The target was the UPF0102 protein E6G45_07550 from Actinomycetota.

Target sequence: MSAKKKQPPGSPPSRASTRAIGSRAERRVLWHYRLRGYRILGANVWIGGYELDLVVRRGGTLVFCEVKAKGGRDRGDPLEMVSPEKQRRLRRAAEAWLAANLEHAGLDVRFDVLALREGRLERVPL

Starting nanobody, numbered sequentially along the chain: QVQLQESGGGLVQAGGSLRLSCAASGNILSSNFAGWYRQAPGKEREFVAAILSTGAPVYADSVKGRFTISRDNAKNTVYLQMNSLKPEDTAVYYCASILRGYWGQGTQVTVSS

The predicted pose of the binder on its target:
């Protein structure tokens, strides 16, 4: 009697270099917030077909943070402005996250984009 | 200058109904994450209901089945239909464009027992 092997549930898309919590840029940004008293609510959260890099909170402020790394190696300046399409995707993901985490829905919401450039974290304008 | 303005509040007996409206002077409600919050005296502001950019509604447990949120994109207006009102629903109700950071001035809802 043979049983057909069950296919495992679908895995999230593999982007290990950008999804790992342990990337250099992500670890640096995570410490940036921890040292400033933020609580980490989520990291590399896949929701609504999009990934939120970090969700952090301090008091009445909720921050959705995107982490940019190694822009020089990608031939792009990591301080380059975030495209309108990326901004829309970020807002859609934040919306989906809040709908699933209603206890945080009444907070002041901020969007941060932080880039690691030559060993320093710099804020990218939105 | 973009502003949100709530209307439709007032005094109503327990078990009654009210319909709140929120109109925007700019395009910040149509196809946006918008919703309603409320604050009673001496309490923290709390979530009531929201409508996602997709049109899907989300409700706090305390209002599910009694309140209905809707949106008219042509009028850039969000509504909150409040049925079976209880004294515990007494509060100032605020409209918000949640991710855009716009808030209205609030409208008082008072439910007498």
């Amino acid at each position: 009697m043979s049983a057909k092997k069950k296919q495992p549930p679908g895995s999230p898309p593999s982007r290990a270099s950008t999804r790992a919590i342990g990337s250099r840029a992500e670890r640096r940004v995570l410490w940036h917030y921890r040292l400033r008293g933020y609580r980490i609510l989520g990291a590399n959260v896949w929701i609504g077909g999009y990934e939120l890099d970090l969700v952090v909170r301090r008091g009445g402020t909720l921050v959705f943070c995107e982490v940019k790394a190694k822009g020089g190696r990608d031939r792009g300046d990591p301080l380059e402005m975030v495209s309108p399409e990326k901004q829309r995707r970020l807002r859609r993901a934040a919306e989906a996250w809040l709908a699933a985490n209603l206890e945080h829905a009444g907070l002041d919401v901020r969007f941060d984009v932080l880039a690691l450039r030559e060993g320093r974290l710099e804020r990218v304008p939105l | 200058q973009v502003q949100l303005q709530e209307s439709g509040g007032g005094l109503v007996q327990a078990g009654g109904s009210l319909r709140l409206s929120c109109a925007a002077s700019g395009n910040i409600l149509s196809s946006n994450f918008a919703g309603w919050y409320r604050q009673a005296p001496g309490k923290e502001r709390e979530f009531v209901a929201a409508i996602l950019s997709t049109g899907a509604p989300v409700y706090a447990d305390s209002v599910k089945g009694r309140f209905t949120i809707s949106r008219d994109n042509a009028k850039n207006t969000v509504y909150l239909q409040m049925n079976s009102l209880k004294p515990e629903d007494t509060a100032v109700y605020y409209c918000a464009s949640i991710l855009r950071g716009y808030w209205g001035q609030g409208t008082q809802v008072t439910v007498s027992s």

All structures and binding effects described here were inferred by computation, and none was observed in an experiment.

The first candidate changed binder Leu99 to His in the starting design, which served as the template, meaning the best design so far. This CDR3 leucine lay against Arg91, Ala94 and Glu95 on a target helix and reached Val109 on a strand. With Leu99 to His, the binder was expected to bind far less tightly, and it could no longer be placed reliably on the target. A flat, polar imidazole was probably a poor substitute for a hydrocarbon side chain beside alanine and valine.

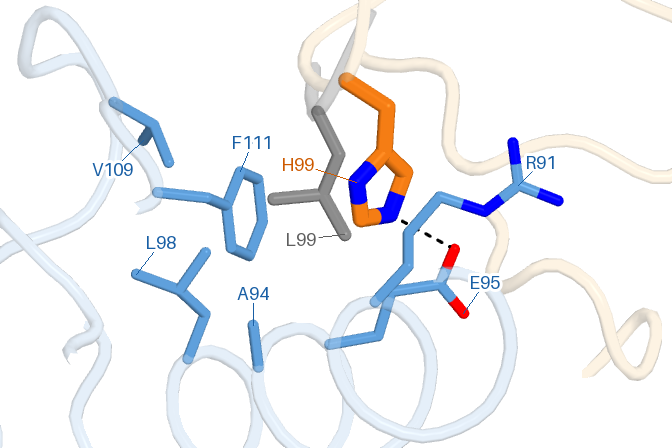
Binder Leu99 to His is shown near target Ala94, Glu95 and Val109, with the old side chain gray, the new one orange and the target's residues blue. Dashes in these pictures mark polar contacts in a single prediction; a bond that most other predictions lack is treated as absent in the text.

The next candidate changed Leu99 to Tyr, putting an aromatic ring at the same meeting point of helix and strand. Once tyrosine was introduced, the predicted interaction weakened greatly. No dependable arrangement of the complex emerged. Tyrosine offers ample nonpolar surface, but its long, rigid side chain may not have fitted the space that leucine occupied.

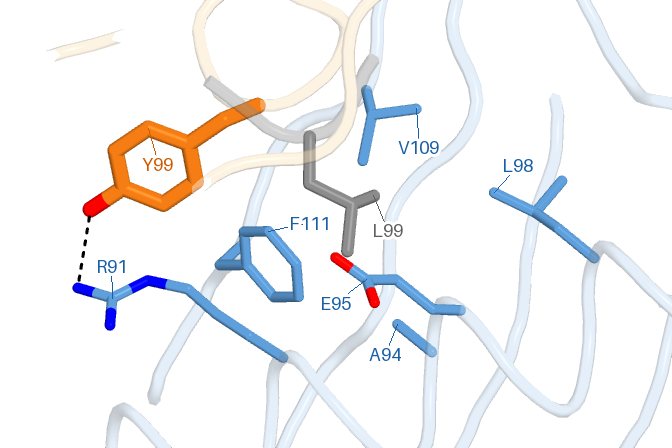
Binder Leu99 to Tyr is shown with target Arg91, Ala94, Glu95 and Val109.

Two mutations then came together, Phe33 to Pro in CDR1 and Ala56 to Arg in CDR2. The phenylalanine had rested on target Glu95 and Leu98, whereas the alanine had no lasting contact. The double mutant was predicted to bind less avidly than the template, and its position on the target was uncertain. Proline would shorten the side chain and remove a backbone NH, while arginine would add bulk and charge. Either could have been responsible.

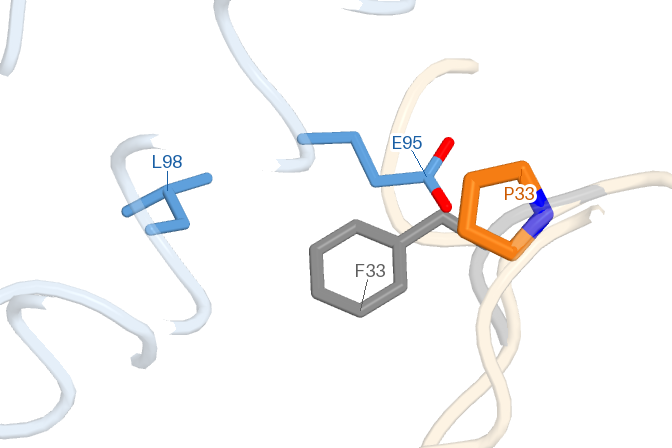
Binder Phe33 to Pro is shown with target Glu95 and Leu98, the variant laid onto the earlier design's pose.

Another candidate changed Leu52 to Val in CDR2, where the leucine leaned on target Glu95. In the model, this mutation seemed unfavorable to binding, and the contacts of the valine could not be established. Although glutamate ends in a charge, its methylene groups offer a surface for nonpolar packing. Valine, one carbon shorter than leucine, may have fallen short of that surface.

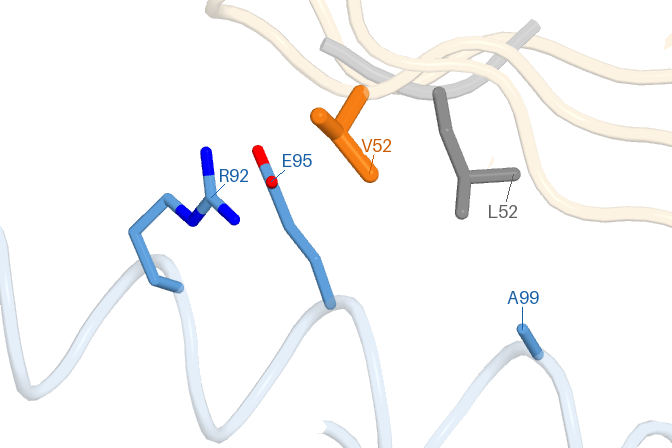
Binder Leu52 to Val is shown with target Arg92, Glu95 and Ala99.

Phe33 to Arg replaced the binder ring that touched target Glu95 and Leu98 with a long, positively charged side chain. The computed outcome was a strongly destabilized complex, with no settled binding geometry. Arginine can pair with glutamate, but only when the charged ends can meet. Here the cost of shielding a charge from water near Leu98 may have outweighed any attraction.

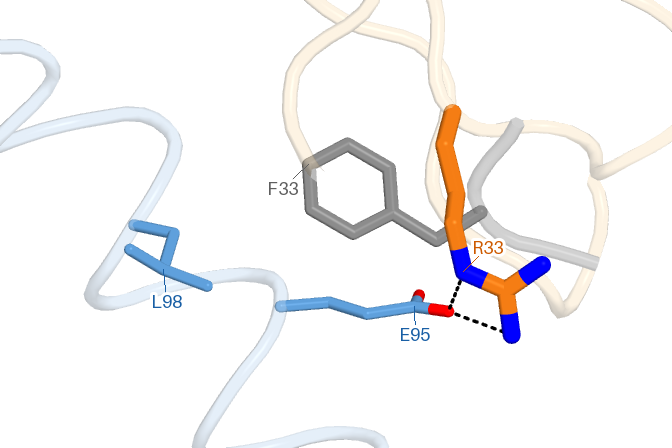
Binder Phe33 to Arg is shown with target Glu95 and Leu98.

Leu99 to Val shortened the CDR3 side chain that spanned target Arg91, Ala94, Glu95 and Val109. With valine there, the binder was expected to bind less tightly, although the loss was smaller than with histidine or tyrosine. Its placement was again doubtful. Valine preserved the aliphatic character of the site but probably lacked the reach to fill it.

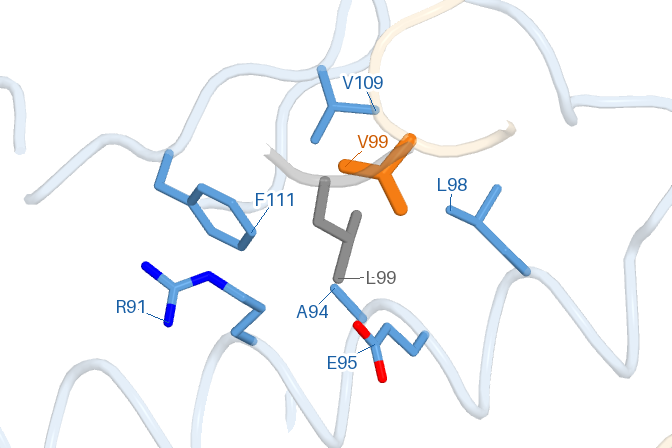
Binder Leu99 to Val is shown with target Ala94, Glu95, Val109 and Phe111.

Leu99 to Ile presented the same target residues with an isomer of the original side chain. Once isoleucine was introduced, the modelled interaction weakened, and no trustworthy set of contacts remained. The two residues have nearly the same volume, but isoleucine branches at the beta carbon, next to the backbone, and leucine one carbon farther out. The site therefore appeared to read shape as well as hydrophobicity.

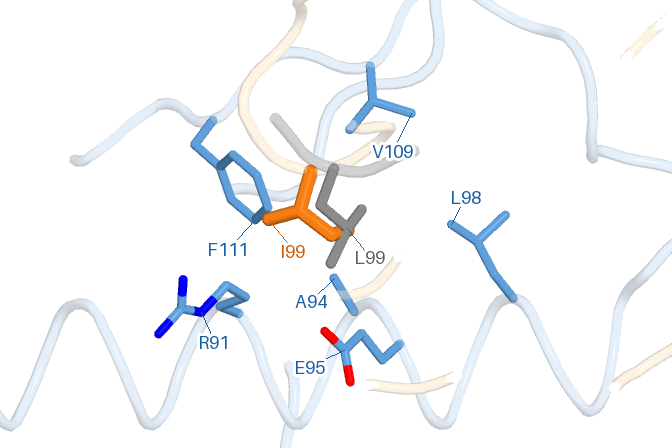
Binder Leu99 to Ile is shown with target Ala94, Glu95, Leu98 and Val109.

Leu99 to Gln exchanged the hydrocarbon tip near target Ala94 and Val109 for an amide. The mutant was predicted to bind far less avidly than the template and could not be docked with any certainty. An amide drawn out of water needs replacement hydrogen bonds, which these nonpolar side chains cannot supply. That would explain why glutamine fared worse than valine or isoleucine.

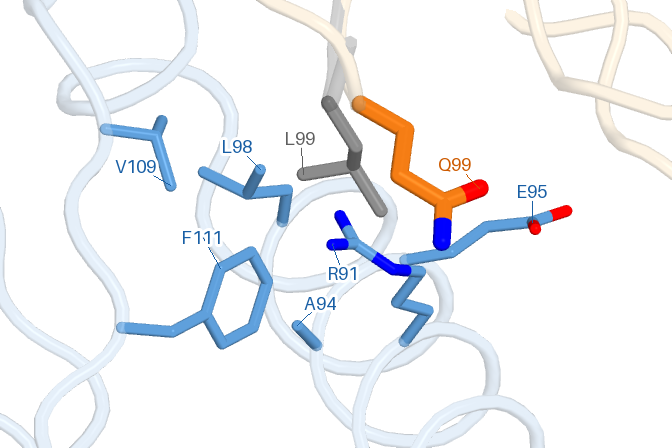
Binder Leu99 to Gln is shown with target Ala94, Glu95 and Val109, the variant laid onto the earlier design's pose.

The following candidate combined Leu52 to Asn with Tyr59 to Arg, both in CDR2. The leucine had lain on target Glu95, and the tyrosine had only grazed Leu102. Together the mutations seemed highly unfavorable to predicted binding, and the orientation of the binder was left unresolved. Asparagine may have given up nonpolar packing, as suspected for valine at position 52, but its effect could not be separated from that of the arginine.

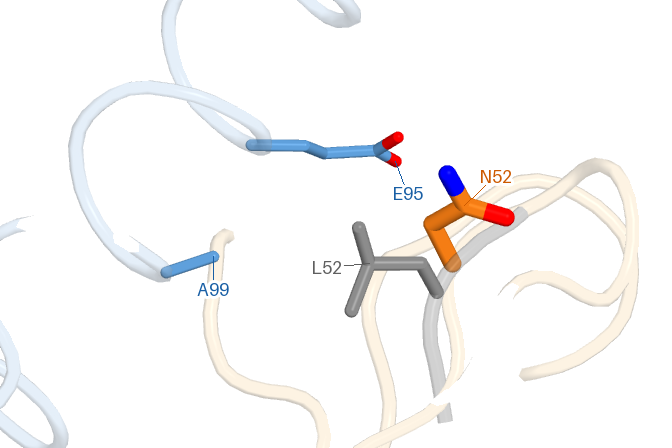
Binder Leu52 to Asn is shown with target Glu95 and Ala99.

Phe33 to Trp was then paired with Ser53 to Asn. Both original residues met target Glu95, the phenylalanine by packing and the CDR2 serine through hydrogen bonds from its side chain and backbone. The outcome was a large computed destabilization, without a credible structure for the complex. Both replacements were bigger and may have crowded the glutamate, although neither could be blamed individually.

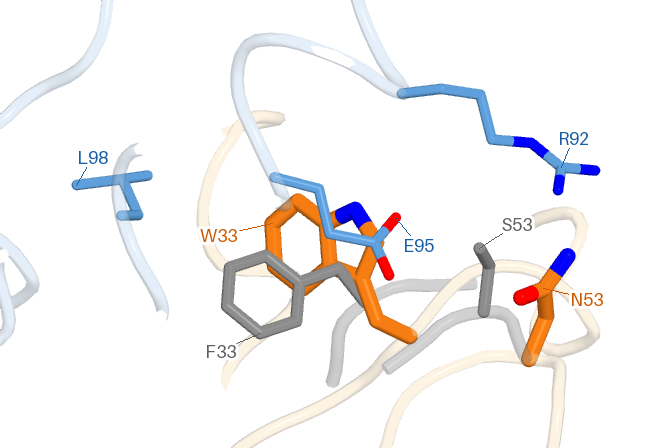
Binder Phe33 to Trp and Ser53 to Asn are shown with target Arg92, Glu95 and Leu98, the variant laid onto the earlier design's pose.

Ser53 to Ala removed only the binder hydroxyl that was hydrogen-bonded to target Glu95. With this mutation, the binder was expected to bind far less tightly, and its contacts became indeterminate. Alanine still had a backbone able to bond and was too small to make crowding likely. The hydroxyl thus appeared to be an important partner for the glutamate's carboxylate.

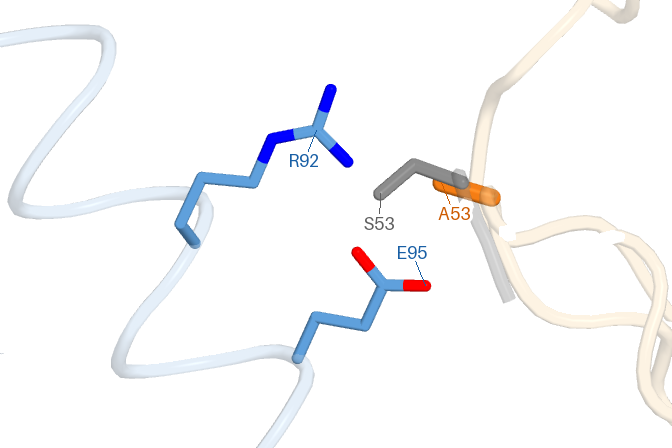
Binder Ser53 to Ala is shown with target Arg92 and Glu95.

Phe33 to Ile put an aliphatic residue in place of the ring beside target Glu95 and Leu98. Once it was introduced, the predicted interaction weakened sharply, and the model offered no firm placement. Nonpolar character alone was evidently insufficient. Branching next to the backbone may have been awkward here, though there were no contacts to confirm this.

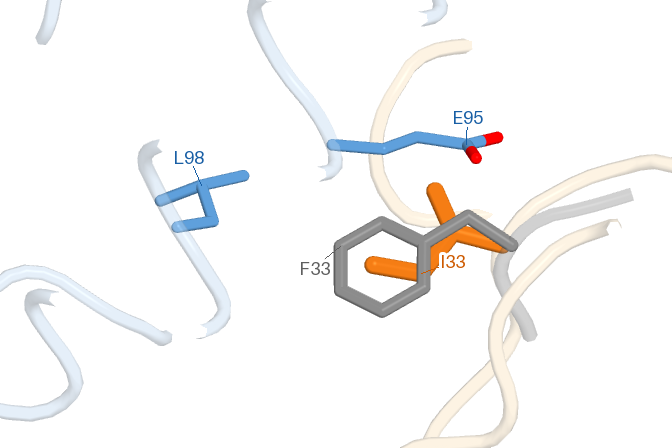
Binder Phe33 to Ile is shown with target Glu95 and Leu98.

Ile98 to Pro altered a CDR3 residue that had no persistent contact with the target, immediately before binder Leu99. The mutant was predicted to bind more avidly than the template, and it became the new template. The proline itself merely brushed target Val109. Elsewhere, Leu99 gained contact with target Leu98, the backbone of Phe33 formed a hydrogen bond to Glu95, and binder Arg100 came close to the like-charged target Arg91. Because proline restricts backbone rotation, it may have held the loop in a shape that seated Leu99 better.

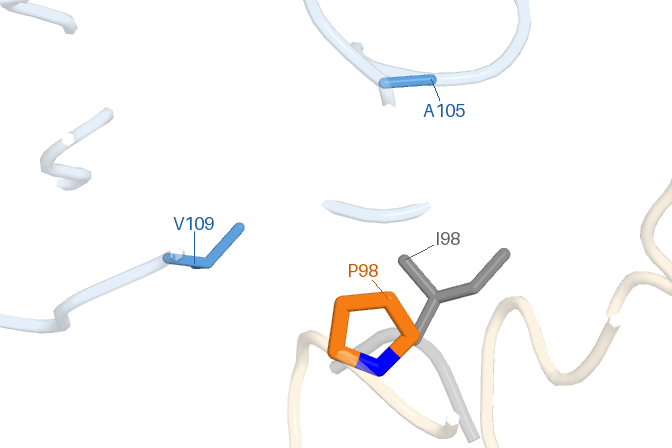
Binder Ile98 to Pro is shown with target Ala105 and Val109.

On the Pro98 template, Val58 to Leu was combined with Arg100 to Leu. The CDR2 valine had touched target Leu102, and the CDR3 arginine had lain against target Arg91, bringing positive charges together. The pair seemed favorable to binding in the model, and both mutations were carried forward. Leu58 kept Leu102 and also reached target Ala99, while Leu100 made only light contact with Arg91. The backbone hydrogen bond from Phe33 to Glu95 was lost. Wider nonpolar packing and relief of charge repulsion were both plausible causes of the gain, and their shares remained unknown.

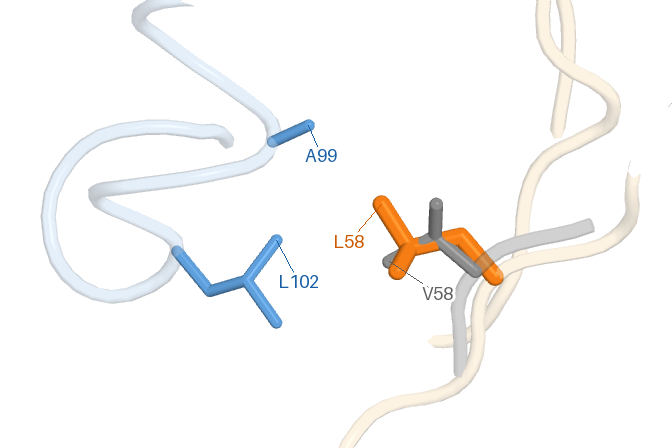
Binder Val58 to Leu is shown with target Ala99 and Leu102.

In this template, binder Leu99 nestled among target Ala94, Glu95, Leu98, Val109 and Phe111, and the next candidate changed Leu99 to Trp. The computed outcome was a much less stable complex. Tryptophan touched the same residues, so the identity of its neighbors did not explain the loss. In the framework, Tyr37 regained a hydrogen bond to the backbone of target Ala105, seen in the starting design, while Glu44 lost a salt bridge with target Arg57. The bulky indole may have been accommodated only by shifting the binder.

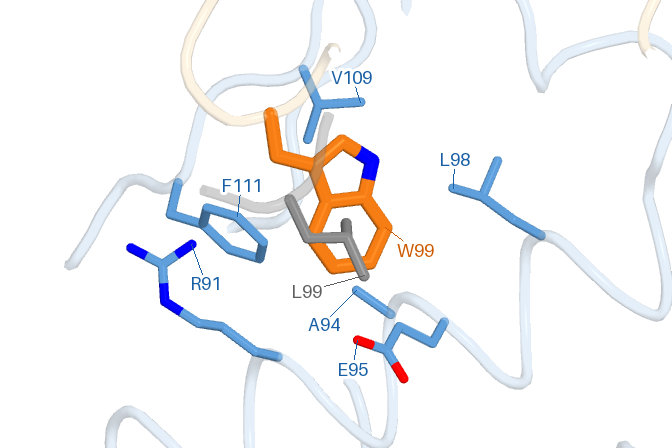
Binder Leu99 to Trp is shown with target Ala94, Glu95, Leu98, Val109 and Phe111.

Leu99 to Tyr was tried again, now with Pro98 and Leu100 flanking the leucine that filled this largely nonpolar patch. With tyrosine, the binder was expected to bind far less tightly than the template, and no well-defined complex was obtained. The altered loop had apparently made the site no more hospitable to a ring.

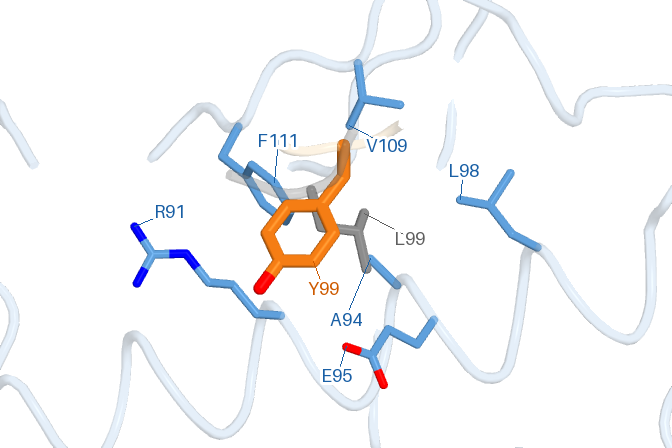
Binder Leu99 to Tyr is shown with target Ala94, Leu98, Val109 and Phe111.

A further candidate joined Leu52 to Phe with Leu58 to Asn in CDR2. The first leucine had rested on target Glu95, and the second on Ala99 and Leu102. Once both mutations were introduced, the modelled interaction weakened greatly. Phe52 touched Glu95 and Ala99, Asn58 retained only Leu102, and Tyr37 again bonded to the backbone of Ala105. Contact with Ala99 had thus passed from one binder residue to another. An amide against Leu102 or an oversized ring at position 52 could each have been costly, and the candidate did not distinguish them.

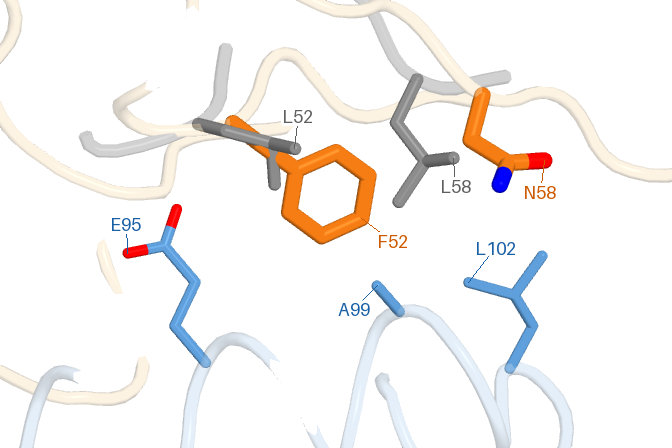
Binder Leu52 to Phe and Leu58 to Asn are shown with target Glu95, Ala99 and Leu102.

Phe33 to Leu changed the CDR1 ring, which in this template lay against target Glu95 alone. The mutant was predicted to bind more avidly than the template and replaced it. Leucine touched the same glutamate, so the contacts gave no clear reason for the gain. It may have fitted more snugly while sharing with phenylalanine a nonpolar side chain that is unbranched at the beta carbon. That reading would agree with the poor results for isoleucine and arginine, although those were obtained on the starting design.

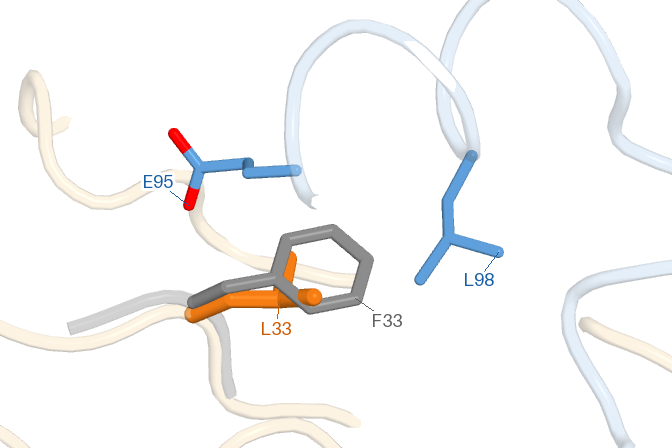
Binder Phe33 to Leu is shown with target Glu95 and Leu98.

This candidate was the best overall. It carried Phe33 to Leu, Val58 to Leu, Ile98 to Pro and Arg100 to Leu, and it was predicted to bind far better than the starting design, through a confidently modelled interface.

Final sequence: QVQLQESGGGLVQAGGSLRLSCAASGNILSSNLAGWYRQAPGKEREFVAAILSTGAPLYADSVKGRFTISRDNAKNTVYLQMNSLKPEDTAVYYCASPLLGYWGQGTQVTVSS

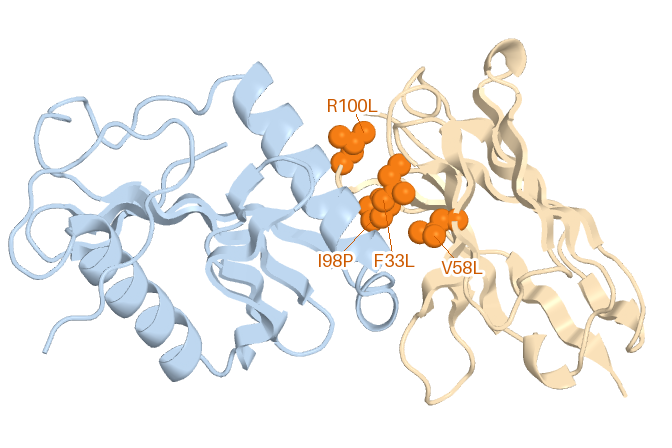
The whole final complex is shown with the target pale blue, the binder pale orange and the side chains that differ from the start as orange spheres.

For this target, the predictions favored aliphatic side chains of the right shape surrounding a precise polar contact. Binder position 99 called for leucine, which touched target Arg91, Ala94, Glu95, Leu98, Val109 and Phe111. Beta-branched replacements were predicted to weaken binding, and polar or aromatic ones to weaken it much more. Proline was favored just before it, at position 98, probably for its effect on the loop.

Target Glu95 was best served by Leu33 and Leu52 packed against it and by the hydrogen bonds of Ser53, which in the final model also bonded to Arg92. The predictions argued against removing that hydroxyl, shortening position 52 to valine, or placing arginine or isoleucine at position 33. Leu58 over target Ala99 and Leu102, and an uncharged Leu100 beside Arg91, were favored as a pair.

The binder's framework completed the modelled interface. Tyr37 and Phe47 covered target Leu102, Ala105 and Gly106 between them, Glu44 paired with Arg57, and Arg45 paired with Asp108 while bonding to the backbone of Gly106. These positions were never varied, so their preferences remained untested. Where the interface was varied, the predictions favored matching the shape of the helix surface, keeping polar groups off its nonpolar patches, and avoiding extra bulk at position 99.